Mutational analysis of a nanobody designed against RusA

The site examined on the endodeoxyribonuclease RusA from Micrococcales mixes charged side chains, exposed backbone and nonpolar patches across a set of strands, a helix and nearby loops. A binder must cover the nonpolar surface while finding partners for the polar groups that it shields from water. All structures and binding effects here are computed predictions, not measurements.

Target sequence: MKVDFLIPQAMILTSNQRLNPHVKAKKTKALRQLAESESRGLRGPTPCRVIAWLGFQDRRRRDAPNWWPTIKALIDGMVDAGVWEDDNSTIIQGPDHRILDYRCQKGHVYVSIEIGPPEPARSSFLEHAKS

Starting nanobody (VHH) sequence: QVQLVESGGGLVQAGGSLRLSCTASGYTSNIRIMAWYRQAPGKERELVAAIPKYGSTTYADSVKGRFTISRDNTKNTVSLQMDSLKPEDTAVYYCNALEHRPGSPRVYEFWGQGTQVTVSS

Residues are numbered sequentially along each chain, without an antibody scheme. Initially, the binder's CDR1 meets target strand residues K2 and D4, CDR2 lies between that strand and the helix bearing E38, and CDR3 covers target W53, L100 and Y102. Each step mutates the parent, the best design so far.

Step 1 is R32K+G55S+T58S. Binder R32 forms a salt bridge with target D4 and a hydrogen bond to the K2 backbone. Binder G55 makes little contact, and T58 bonds to the backbone of target L6. Predicted affinity worsens sharply, and the parent is kept. The variant has no reliable modeled pose, so contacts cannot explain the loss.

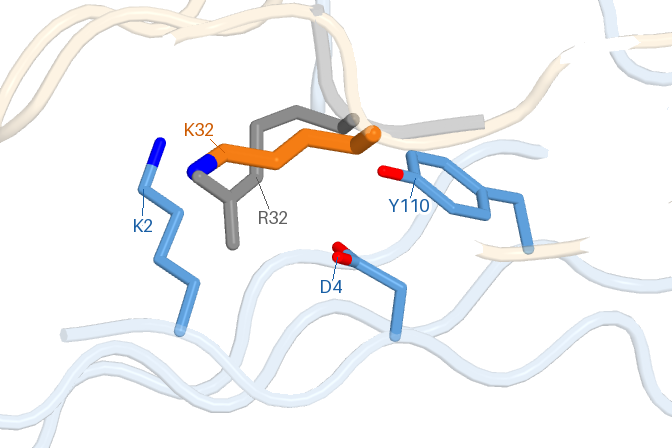
R32K beside target K2, D4 and Y110, with the old side chain gray, the new one orange and target residues blue, as in all close-ups. Here and below, any dashes link polar atoms that lie close in one sampled model; the text follows the consensus of the predictions, so the two can differ.

Step 2, V107M, lengthens a CDR3 side chain that rests on target L100 and Y102. Introduced into the parent, it is predicted to impair binding and is dropped. Methionine keeps those contacts and also reaches target Y110. The added contact does not explain the decline, although a flexible chain may cost more to immobilize than compact valine.

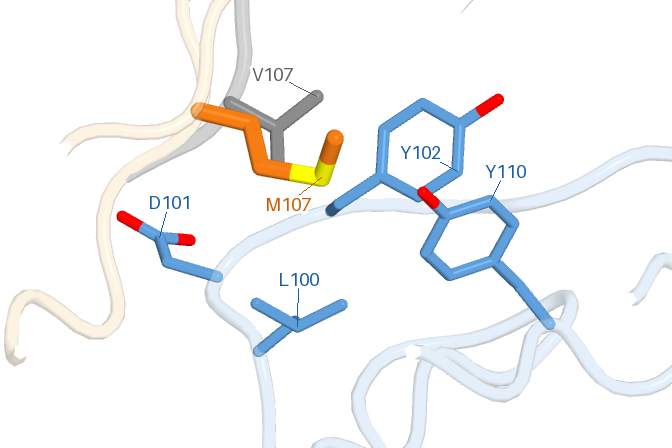
V107M beside target L100, D101, Y102 and Y110.

Step 3 is G55T+T58K+P105G. Binder G55 grazes target V3, D4 and E38, and binder T58 engages target L6. In CDR3, P105 lies against target W53 and pairs backbones with D101. The variant is expected to bind far more loosely and is discarded. T55 bonds to the target D4 backbone and K58 forms a salt bridge with target E38, but G105 no longer covers W53, and binder Y54 and S56 lose their backbone pairing with D4. These losses may outweigh the new polar contacts.

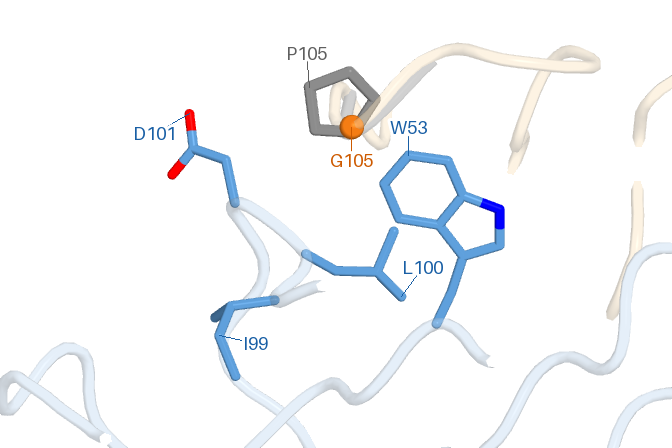
P105G beside target W53, I99, L100 and D101.

Step 4 is R32K+Y54N+G103I. Binder R32 engages target K2 and D4, Y54 touches target V3 and L42 while pairing with D4, and the G103 backbone bonds to target E114. The calculations predict much weaker binding, so the parent stands. No dependable pose emerges. R32K is shared with step 1, which makes it suspect, but neither step isolates it.

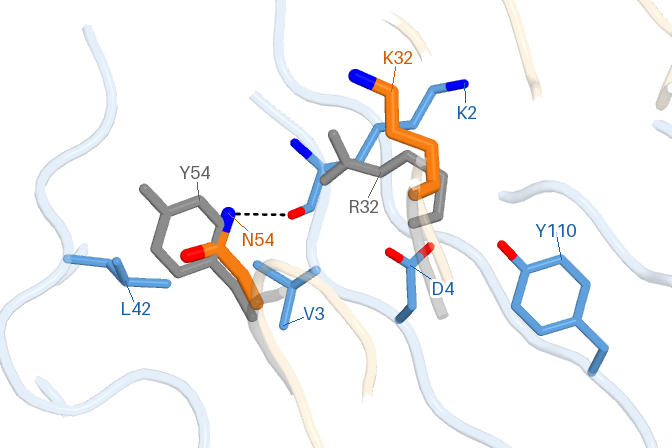
Y54N and R32K beside target K2, V3, D4 and L42.

Step 5, S56K, changes a CDR2 serine that pairs backbones with target D4 and touches L34 and E38. With this mutation, predicted affinity falls, and serine stays. K56 still touches the helix, but its backbone bonds to E38 instead of D4, and binder T58 loses its bond to target L6. The long side chain may displace the loop without enough compensation.

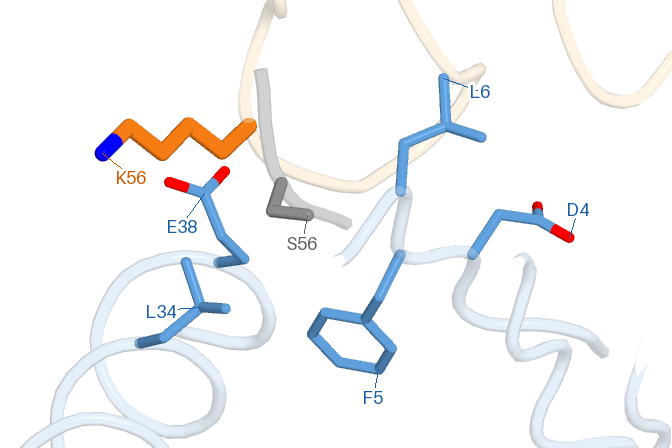
S56K beside target D4, L6, L34 and E38.

Step 6, G55V, adds a side chain where CDR2 only brushes target V3, D4 and E38. For this variant, computed binding is stronger, and it becomes the parent. V55 sits against target S37 and E38, and its backbone bonds to E38. Binder I33 and P52 gain contact with target L6, while Y54 releases target D4 and L42. The benefit may come from the loop settling toward the helix.

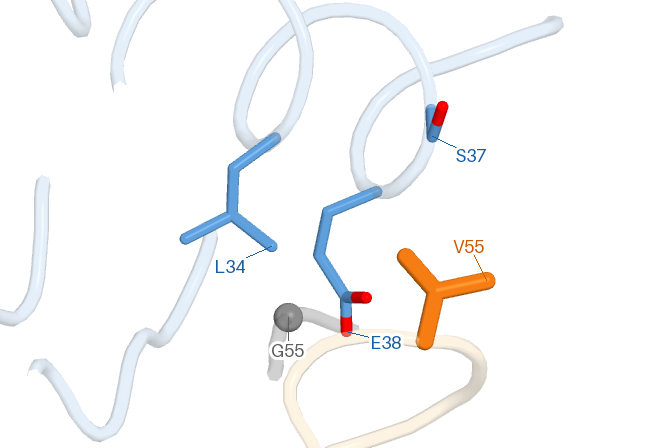
G55V beside target L34, S37 and E38, with the old binder laid onto the new pose.

Step 7, I33G, removes a CDR1 side chain lying on target L6 and Y110. Modeled affinity is greatly worsened, and isoleucine is retained. The variant cannot be placed with confidence. Glycine probably leaves a gap over this nonpolar patch and may also loosen the loop.

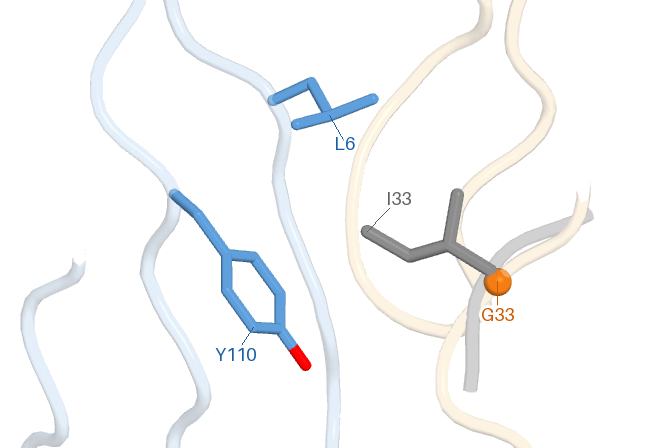
I33G beside target L6 and Y110, with the variant laid onto the parent's pose.

Step 8 is H100L+S104Y+E109F, all in CDR3. Binder H100 hydrogen bonds to target K2 and touches W53 and L100, whereas binder S104 and E109 make only marginal contact. Together, these mutations are predicted to impair binding severely and are not kept. No trustworthy pose results. Leucine cannot reproduce histidine's side-chain hydrogen bond, but the added aromatic rings could also be responsible.

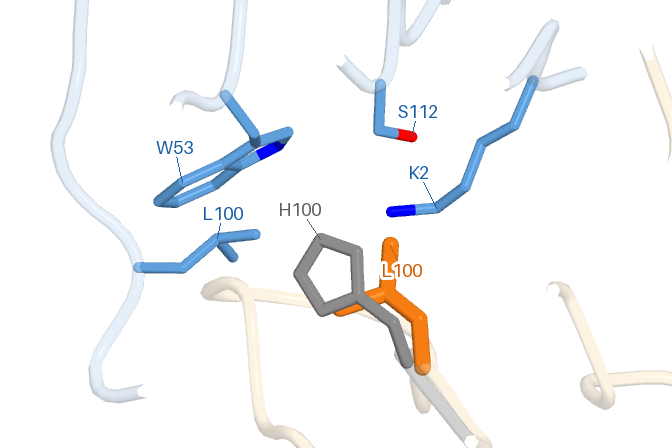
H100L beside target K2, W53, L100 and S112, with the variant laid onto the parent's pose.

Step 9 is P52A+T58Q+P102Y. Binder P52 touches target D4 and L6, T58 touches target L6 and H108, and P102 touches target K2. The variant is predicted to bind more tightly and replaces the parent. A52 now meets target E38, while Q58 bonds to the target L6 backbone and reaches P8. Binder Y102 spreads over target M1, K2 and E114 and bonds to the M1 backbone. Broader coverage and a less constrained CDR2 may both help, but their effects cannot be separated.

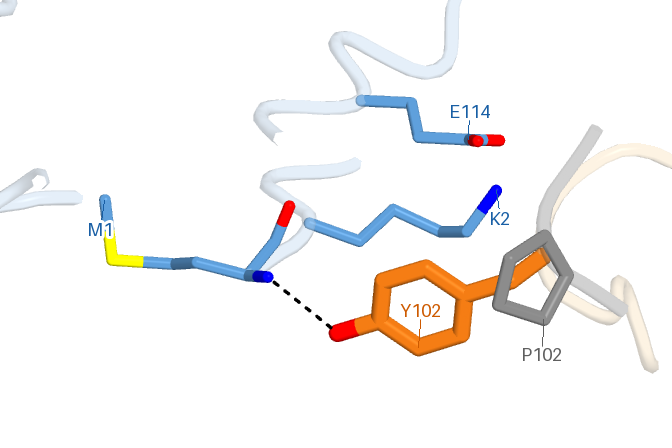
P102Y beside target M1, K2 and E114.

Step 10 is V55G+S104K. Binder V55 touches target S37 and bonds through its backbone to E38, while S104 skims target W53 and L100. The pair is computed to strengthen binding and is carried forward. G55 keeps the E38 bond, and K104 remains peripheral. Elsewhere, binder R106 gains a salt bridge with target D101, R32 regains its bond to the target K2 backbone, and E109 reaches target Q105. The gain may be indirect, and valine appears dispensable in this altered CDR2.

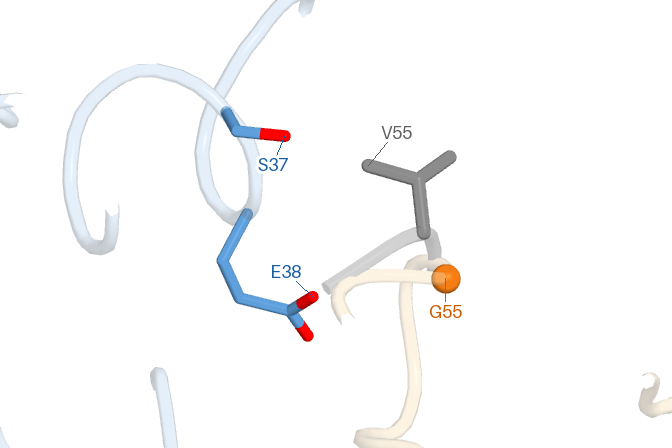
V55G beside target S37 and E38.

Step 11, I33Y, enlarges a binder residue now seated on target D4, F5, L6 and Y110. With tyrosine, predicted affinity falls steeply, and the parent is unchanged. Y33 keeps those contacts and adds a bond to the L6 backbone, but binder L47 leaves target H108, and K53 loses its backbone bond to target E38. The ring may wedge the surfaces apart. Taken with I33G, this suggests a preference for intermediate size.

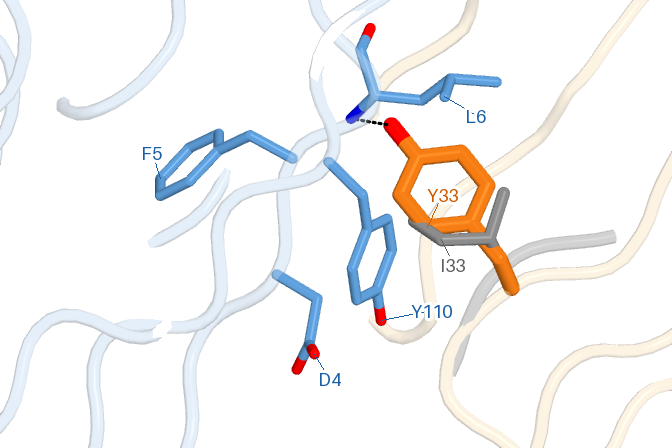
I33Y beside target D4, F5, L6 and Y110.

Step 12 is Q58M+K104S. Binder Q58 rests on target P8, and K104 hardly reaches target W53 and L100. For this pair, modeled binding is about steady, so the parent remains. M58 extends to target M11 and L34, and S104 stays marginal, while binder R106 loses its salt bridge to target D101. These changes may offset one another or may each matter little.

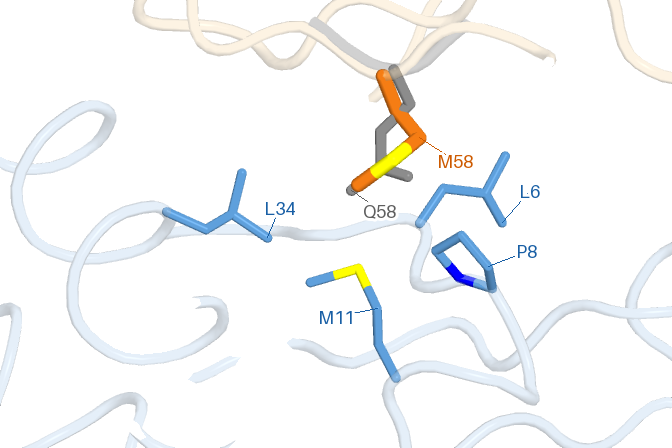
Q58M beside target L6, P8, M11 and L34.

Step 13, R106K, alters the CDR3 partner in that salt bridge with target D101. Predicted affinity is essentially maintained, and the parent keeps arginine. The lysine scarcely contacts D101, and binder I33 loses contact with target L6. The bridge seems to contribute little, perhaps because water competes well for these charges.

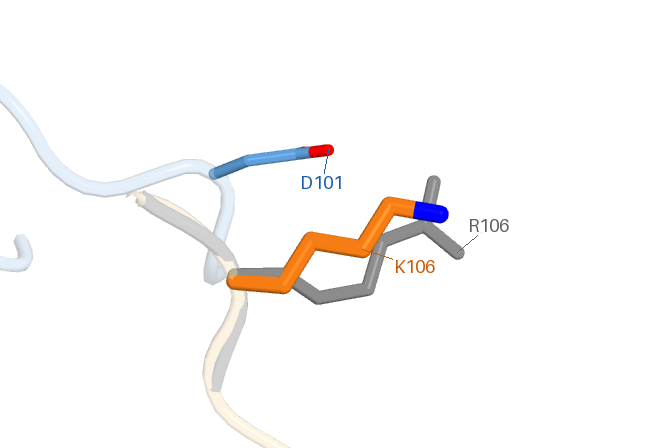
R106K beside target D101.

Step 14 is S56D+L98Y+H100Y. Binder S56 hydrogen bonds to target E38, and L98 lies on target Y102 and Y110. Binder H100 bonds to target K2 and S112 amid W53, L100 and Y110. In this parent, the mutations are expected to impair binding heavily and are rejected. The bound arrangement is uncertain. Aspartate could repel E38, and the tyrosines could crowd the CDR3 interface.

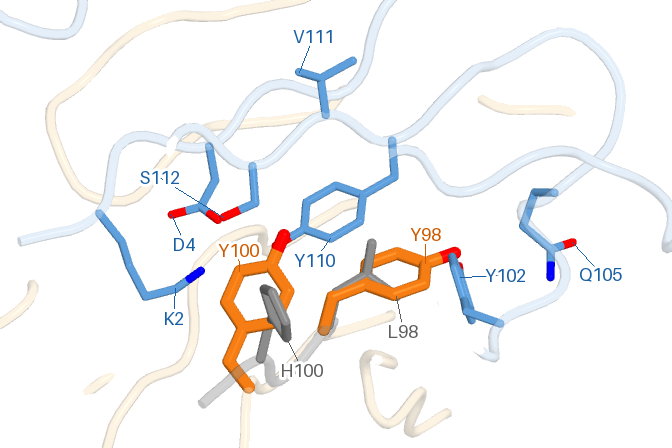
H100Y and L98Y beside target K2, Y102, Y110 and S112, with the variant laid onto the parent's pose.

Step 15 is I33R+Y54H+G103R. Binder I33 covers the patch around target L6 and Y110, Y54 lies on target E38 and L42, and the G103 backbone bonds to target E114. The variant is modeled as a far looser binder and is set aside. R33 and H54 make only glancing contact, R103 approaches the positive target R49, and binder R32 loses its salt bridge with target D4. Lost packing and charge repulsion are both plausible causes.

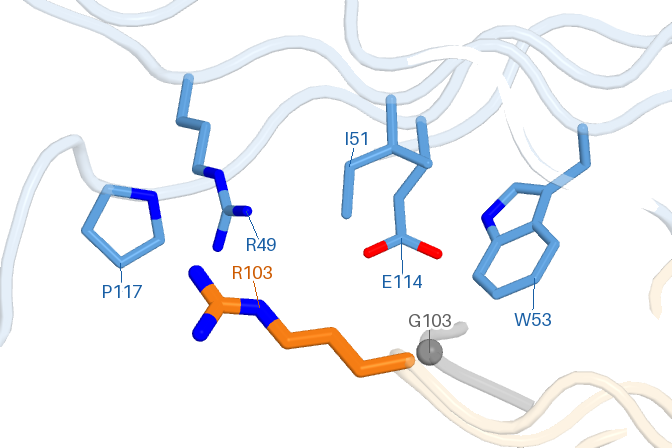
G103R beside target R49, W53 and E114.

Step 16, A52P+S56T, changes CDR2 residues that both touch target E38, the serine also by hydrogen bonding. The calculations predict greatly weakened binding, and neither mutation is kept. P52 returns to target D4, binder Y54 and T56 pair backbones with D4, and binder R32 loses its polar bonds to target K2 and D4. CDR2 thus resembles its starting arrangement, which appears less favorable than one centered on E38.

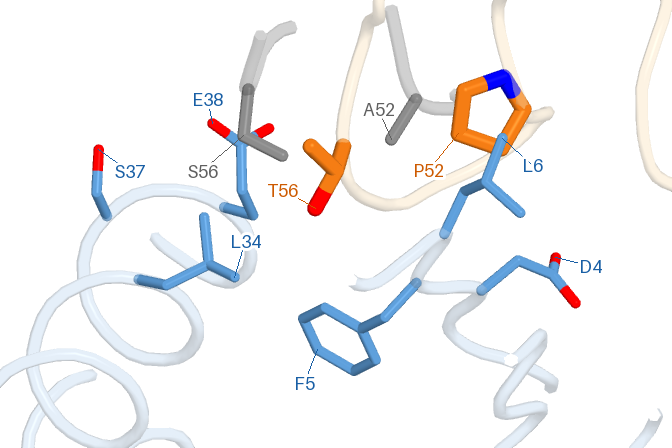
S56T and A52P beside target D4, L6, L34 and E38.

Step 17 is G55K+S56L+Q58H. Binder G55 and S56 bond to target E38, and Q58 touches target P8. With these mutations, computed affinity drops sharply, so the parent is retained. The backbone bonds to E38 persist and H58 bonds to target H108, but K55 sits near the like-charged target R40, and L56 lacks serine's hydroxyl. Binder I33 also leaves target F5 and L6. Repulsion and added bulk may together unsettle the interface.

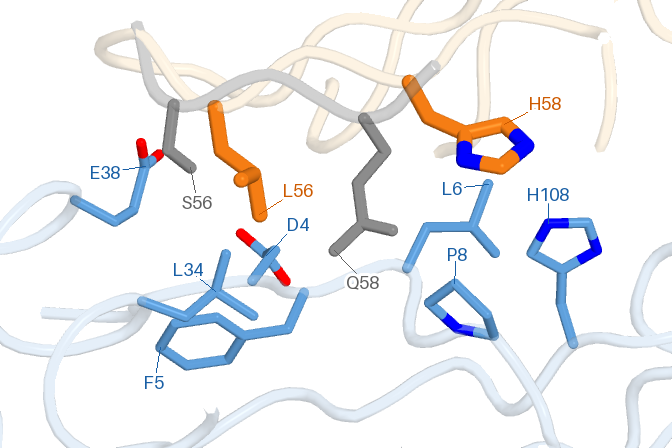
S56L and Q58H beside target F5, P8, L34, E38 and H108.

Step 18 is R32M+Y102F. Binder R32 pairs with target D4 and bonds to the K2 backbone, but also lies near the positive charge of K2. Binder Y102 touches target K2 and E114. For this pair, predicted binding holds roughly level, and the parent stays. M32 keeps contact with K2 and D4 without the polar bonds, F102 extends to target M1, I115 and G116, and binder H100 gains bonds to K2 and D4. These gains and the relief of repulsion may balance the lost salt bridge.

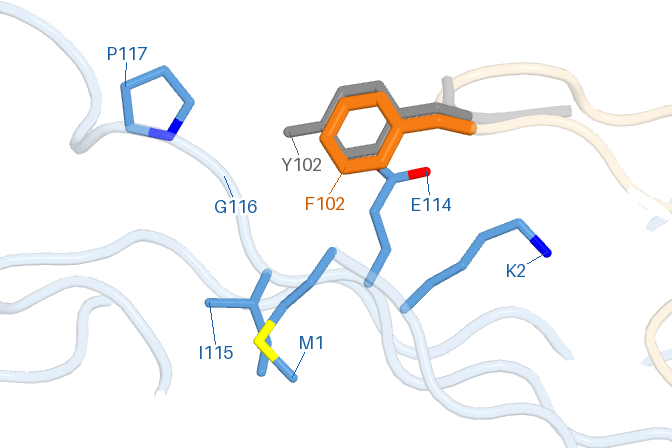
Y102F beside target M1, K2, E114, I115 and G116.

The best design overall is the parent established in step 10. It differs from the start by P52A+T58Q+P102Y+S104K, has a confidently modeled interface and is predicted to bind far better.

Final sequence: QVQLVESGGGLVQAGGSLRLSCTASGYTSNIRIMAWYRQAPGKERELVAAIAKYGSTQYADSVKGRFTISRDNTKNTVSLQMDSLKPEDTAVYYCNALEHRYGKPRVYEFWGQGTQVTVSS

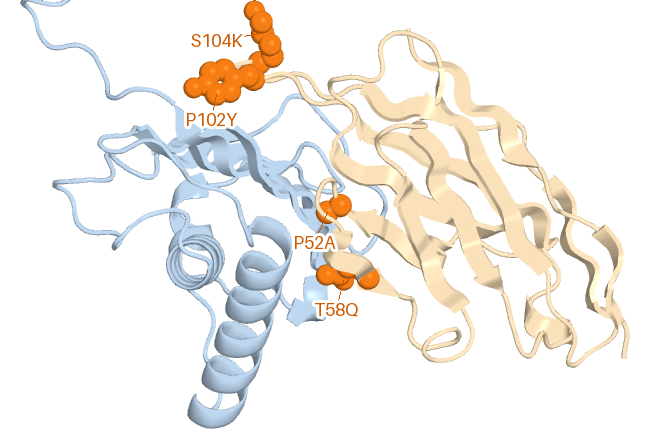
The final complex, with the target pale blue, the binder pale orange and side chains that differ from the start as orange spheres.

The predictions favor a binder whose CDR2 gathers around target E38, offering backbone hydrogen bonds from positions 53 to 56, with alanine at 52 and a small, polar serine at 56. Glycine or valine can serve at binder position 55, depending on context. Position 33 suits a medium-sized nonpolar side chain over target L6 and Y110. In CDR3, the favored design keeps aliphatic L98 and V107 against target Y102 and Y110, H100 bonded to target K2 and S112, G103 beside target E114 and P105 on target W53, although of these only V107 is tested alone. An aromatic ring at binder position 102 and glutamine or methionine at 58 fit the edges of the site, while 104 and 106 appear tolerant. Arginine at 32 pairs with target D4, but methionine is accommodated alongside Y102F.

The predictions disfavor glycine or tyrosine at binder position 33, lysine at 56 and methionine at 107. Combined mutations also caution against lysine at 32, proline at 52, replacement of H100, negative charge beside target E38 and positive charge near target R40 or R49. Added contacts alone do not ensure stronger predicted binding, particularly when they disturb neighboring ones.